# Side-chain substitutions in a nanobody against a bacterial nucleotidyltransferase domain

Target, a nucleotidyltransferase domain-containing protein from a Planctomycetota bacterium: MVSLDRLPDLLHRELASAFPNRRLLGAWLYGSHATGRARADSDVDVAILFDGPLDPVTLFDTGCRLAAELGVPVDLVDLRRAGGLLRVEATQRGRALVPPTVEADYFITHAVADHAAFAGNRRAATAAMQEKFSAR

Starting nanobody (VHH): QVQLVESGGGLVQAGGSLRLSCAASGYTVSNNNNGWYRQAPGKERELVAGIKRRDGTTYYADSVKGRFTISRDNAKNTVYLQMNSLKPEDTAVYYCAAYITTGPPGRYWGQGTQVTVSS

The site combined a helical face (target P56, V57, F60, D61, C64, R65, A67 and A68), an adjoining loop (G71 to P73) and an acidic patch (D41, D43, D45 and D75). The binder met the helix with framework and CDR residues, the loop mainly with CDR3, and the acidic patch with CDR2. Numbering is sequential along each chain and follows no antibody scheme.

All structures and effects on binding are a prediction model's estimates, and none was measured. Each candidate was compared with the parent sequence, the best design up to that point.

## The helical face and its edges

The first candidate carried K to E at position 52 and P to H at position 105. Predicted binding deteriorated. Binder K52 had formed a salt bridge with target D75, whereas E52, though touching target F60, set acid against acid. Binder H105 gained a hydrogen bond to the target's A68 backbone, but binder R53 lost its bond to the D41 backbone. Charge repulsion plausibly outweighed the gain.

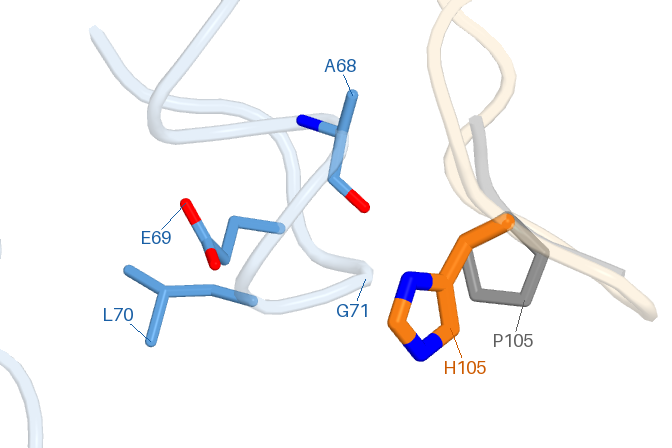
P to H at position 105 near target A68 and G71, with the old side chain gray, the new one orange and target residues blue. The close-ups each come from a single predicted structure, whose polar contacts are dashed; the text goes by what most predictions agree on, which may be fewer bonds.

After N to P at position 33 and G to R at position 106, predicted binding was sharply reduced. Binder N33 had rested against target F60 and C64, and G106 had grazed target A68. The variant could not be placed reliably. Adding proline and removing glycine both restrict a backbone, so either might have distorted its loop.

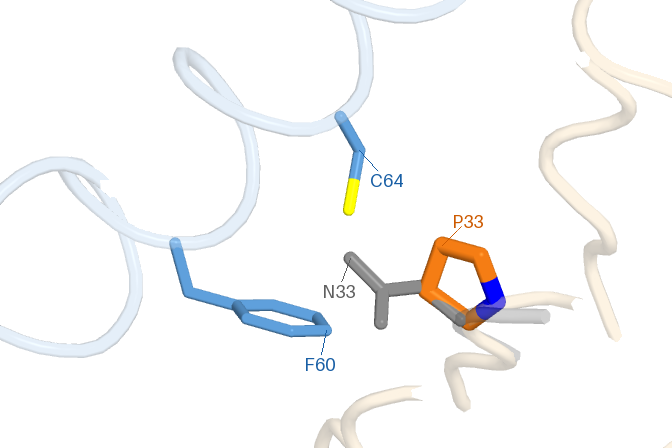
N to P at position 33 beside target F60 and C64.

The variant with Y to Q at position 59 and Y to I at position 99 was predicted to engage the target more strongly than its parent. Binder Q59 kept target V57 and F60 but lost P56. Binder I99 stayed against target C64 and gave up the tyrosine's hydrogen bond to D61. A compact hydrophobic group may have fitted better there, although the two effects were not separated. This candidate became the parent sequence.

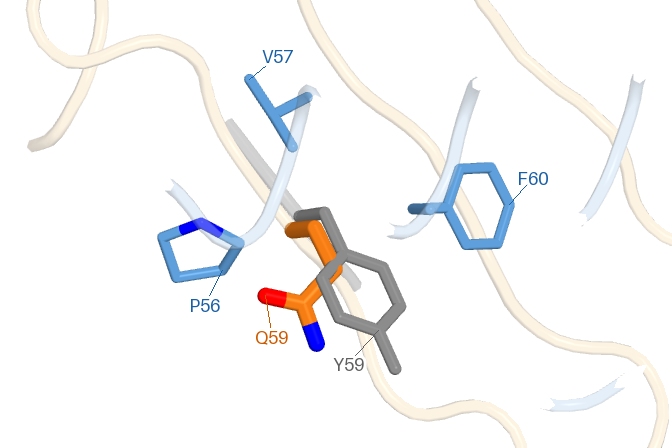
Y to Q at position 59 beside target P56, V57 and F60.

Modelled binding after N to F at position 34 and I to M at position 99 deteriorated greatly. Binder position 34 only brushed target F60 with either residue, while M99 reached target A68 as well as C64. These contacts did not explain the loss.

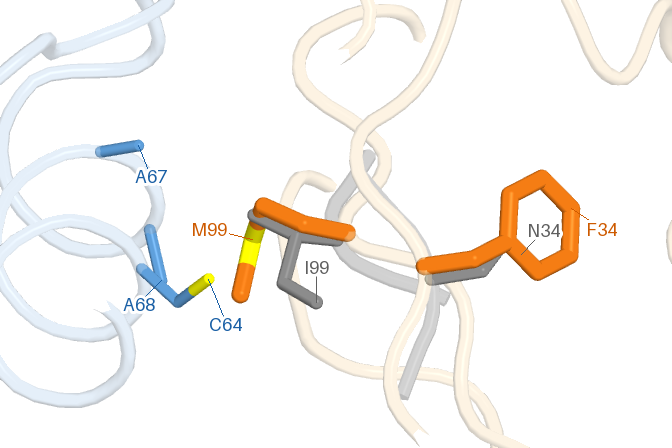
I to M at position 99 and N to F at position 34, with target C64, A67 and A68.

With I to T at position 99 and P to S at position 105, predicted binding was essentially unchanged, and the parent was retained. Binder T99, branched like isoleucine, touched target C64 and A68. Binder S105 traded the proline's contact with target G71 for a hydrogen bond to the A68 backbone, and binder R107 settled against C64 and A68. Small polar residues seemed tolerable here.

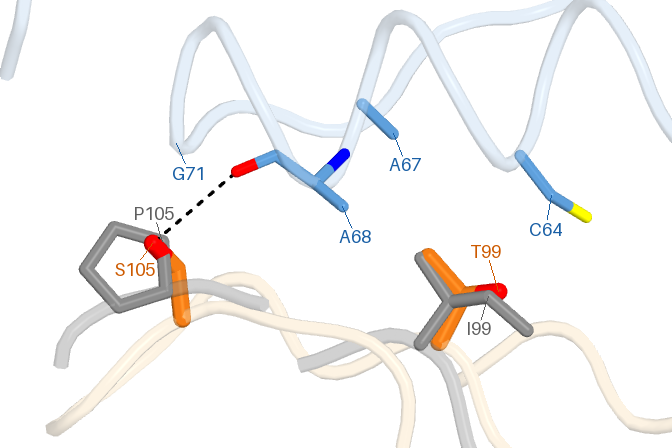
I to T at position 99 and P to S at position 105, with target C64, A67, A68 and G71.

The variant with N to V at position 33 and I to F at position 99 was expected to bind far less strongly than its parent. Binder N33 and I99 had lain against target F60 and C64, respectively, but no dependable arrangement emerged for the variant. Crowding by the ring or loss of the asparagine's polar group could have been responsible.

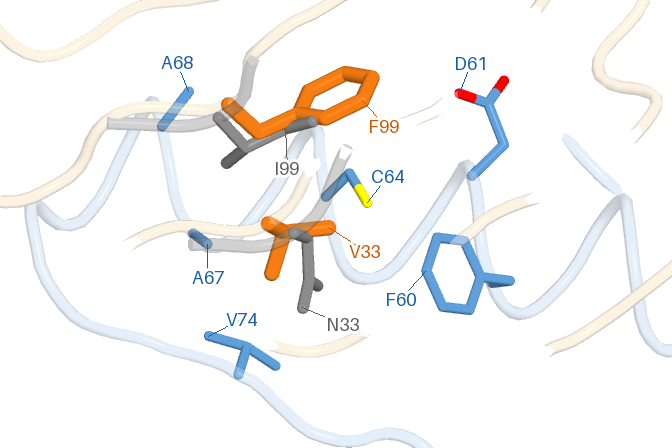
N to V at position 33 and I to F at position 99, with target F60, D61 and C64.

## The loop after the helix and the charged contacts

Predicted binding after T to Y at position 101 and G to D at position 106 deteriorated greatly. Binder Y101 met the same target residues as the threonine (A67, G71, V72 and P73), and D106, like the glycine, scarcely reached target A68. The contacts offered no explanation, though CDR3 may have needed glycine's flexibility.

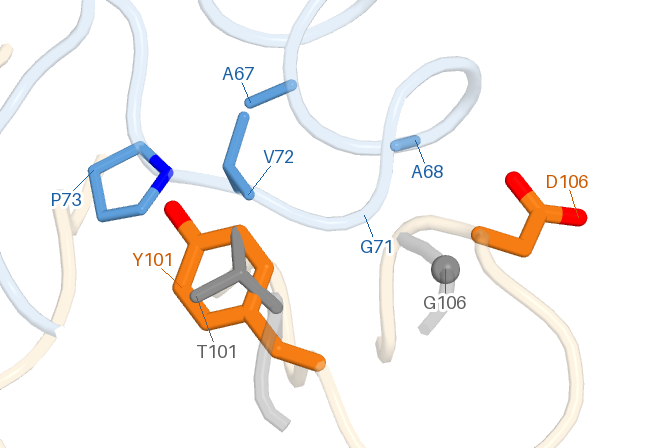
T to Y at position 101 and G to D at position 106, with target A67, A68 and G71 to P73.

After T to D at position 101 and R to Y at position 107, computed binding was much reduced. Binder D101 lost target G71 but made a backbone hydrogen bond with V72. Binder Y107 hydrogen-bonded to target D61 and the R65 backbone and lay along the helix, but the arginine's salt bridge to D61 was gone. Losing that pairing, or placing a charge on a nonpolar surface, may have cost more than the new bonds returned.

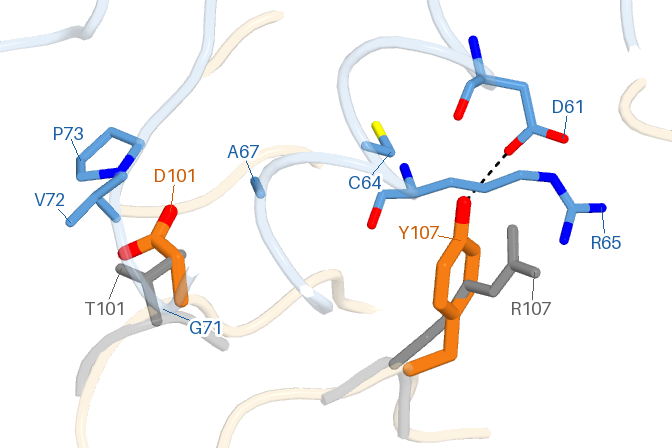
T to D at position 101 and R to Y at position 107, with target D61, R65, V72 and P73.

The variant with R to Q at positions 53 and 107 was predicted to engage the target far more weakly than its parent. Binder R53 had paired with target D43 and touched P73, whereas Q53 held no lasting contact. Binder Q107 only skimmed the helix, losing the salt bridge to target D61. Shorter, neutral side chains apparently could not replace this pair of arginines.

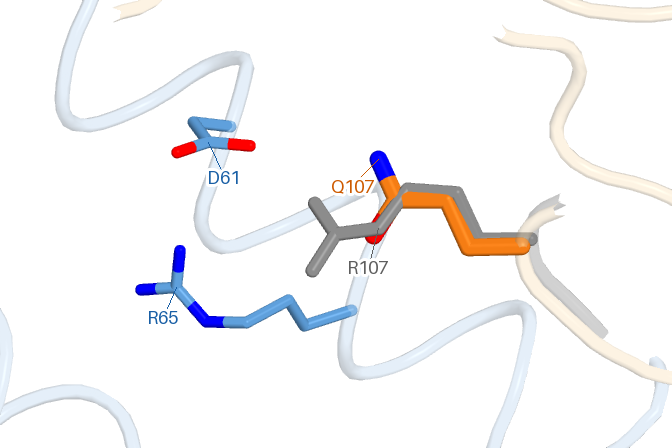
R to Q at position 107 near target D61 and R65.

Modelled binding after R to Y at position 53 and P to R at position 105 deteriorated greatly. Binder Y53 still touched target P73, but its salt bridge to D43 became a hydrogen bond. Binder R105 kept target G71 and bonded to the L70 backbone. The result again suggested a need for charge at 53, although the proline's removal could have contributed.

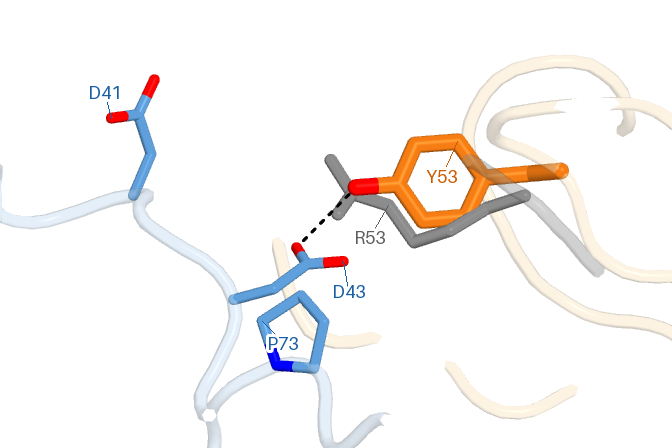
R to Y at position 53 beside target D41, D43 and P73.

## CDR2 between the helix and the acidic patch

With G to Y at position 50 and P to V at position 105, predicted binding was strongly reduced. Binder Y50 pressed against target V57 and F60, where glycine had hardly reached F60, and V105 kept target G71. Binder Q59 shifted from target F60 toward P56, while binder R53 and T101 lost target P73 and A67, respectively. The ring may have wedged the surfaces apart.

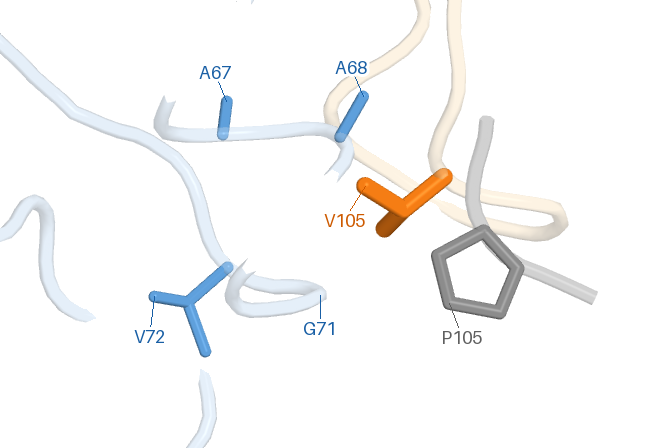
P to V at position 105 near target A67, A68, G71 and V72.

The variant with K to R at position 52 and I to Y at position 99 was expected to bind much less strongly than its parent. Binder R52 preserved the lysine's contacts with target F60 and D75. Binder Y99 stayed against target C64 and regained its hydrogen bond to D61. The contacts did not account for the decline, but it fitted a preference for smaller residues at 99.

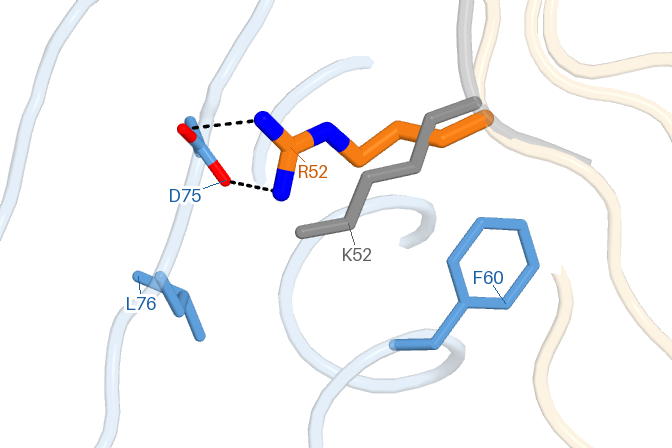
K to R at position 52 beside target F60 and D75.

Predicted binding after G to I at position 50 and Q to W at position 59 deteriorated greatly. Binder G50 had lain just within reach of target F60, and Q59 against V57 and F60. The model found no convincing placement for the variant, perhaps because both substitutions added bulk over the same surface.

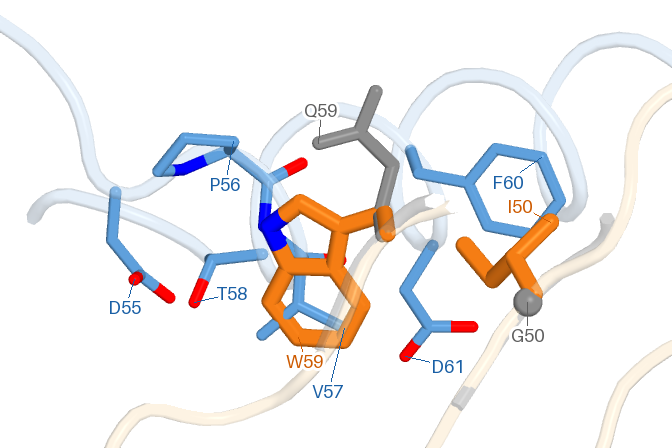
Q to W at position 59 and G to I at position 50, overlaid on the parent's pose near target P56, V57 and F60.

After I to Y at position 51 and R to Y at position 54, computed binding was sharply reduced. Binder position 51 remained marginal to target F60. Binder R54 had formed salt bridges with target D43, D45 and D75, whereas Y54 merely brushed D43. The lost charge was one possible cause. Another was disruption of CDR2, since the side chain at 51 usually points into a nanobody's own fold.

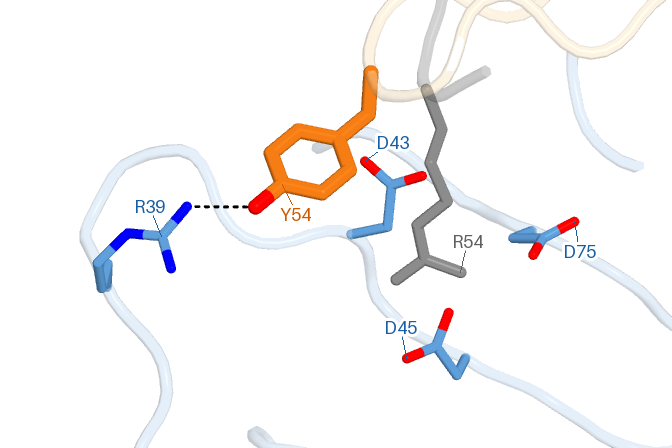
R to Y at position 54 near target D43, D45 and D75.

The variant with R to N at position 54 and Q to Y at position 59 was predicted to engage the target more strongly than its parent. Binder N54 made no persistent contact, while the restored Y59 covered target P56 as well as V57 and F60. The salt bridges of R54 were therefore dispensable in this setting, perhaps because exposed charge pairs gain little over contact with water. Both substitutions passed into the new parent sequence.

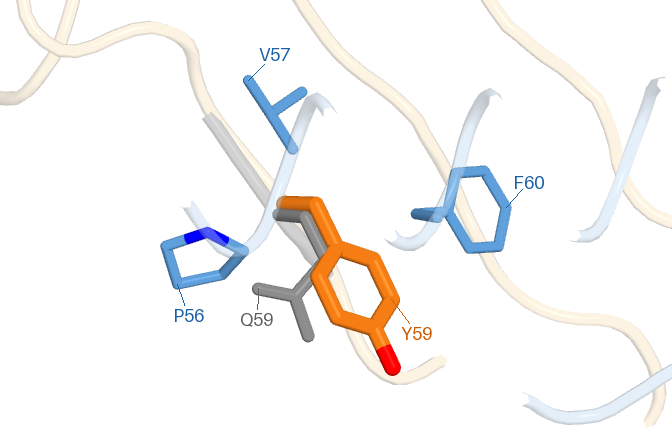
Q to Y at position 59 beside target P56, V57 and F60.

Modelled binding after Y to D at position 59 and I to T at position 99 remained comparable, and the parent was kept. Binder D59 touched only target P56, and T99 held the isoleucine's contact with C64. Binder R107 shifted from target R65 toward C64 and A68, which may have offset the loss of the ring.

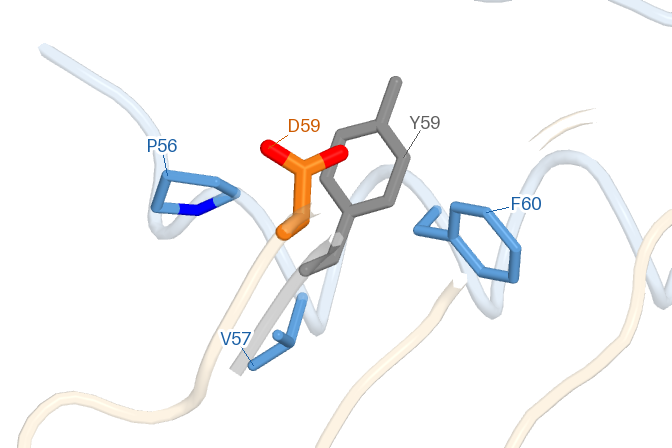
Y to D at position 59 beside target P56, V57 and F60.

## What the target wants from a binder

The best design carried R to N at position 54 and Y to I at position 99, with position 59 back at its original tyrosine. Its interface was modelled with confidence, and its predicted binding far exceeded that of the starting nanobody.

Final sequence: QVQLVESGGGLVQAGGSLRLSCAASGYTVSNNNNGWYRQAPGKERELVAGIKRNDGTTYYADSVKGRFTISRDNAKNTVYLQMNSLKPEDTAVYYCAAIITTGPPGRYWGQGTQVTVSS

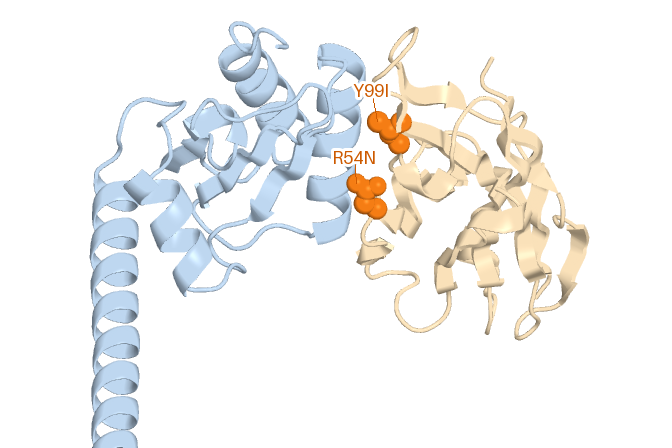
The final complex, with the target pale blue, the binder pale orange and side chains differing from the start as orange spheres.

Because substitutions came in pairs, preferences at single positions remained inferences. The predictions favored a compact, branched side chain, I or T, at binder position 99 against target C64. They favored keeping binder K52, R53 and R107 opposite target D75, D43 and D61, respectively, while position 54 could be a small neutral residue.

Binder N33 against target F60 and T101 against the G71 to P73 loop were best left in place. Binder Y37 and L47, never varied, supplied further contact with the helix. Position 59 accepted Y, Q or D, and position 105 accepted P or S.

The predictions argued against replacing binder G50 or G106, putting large side chains at 34, 51, 99 or 101, and setting an acid opposite target D75. Added hydrogen bonds or wider contact did not by themselves improve predicted binding.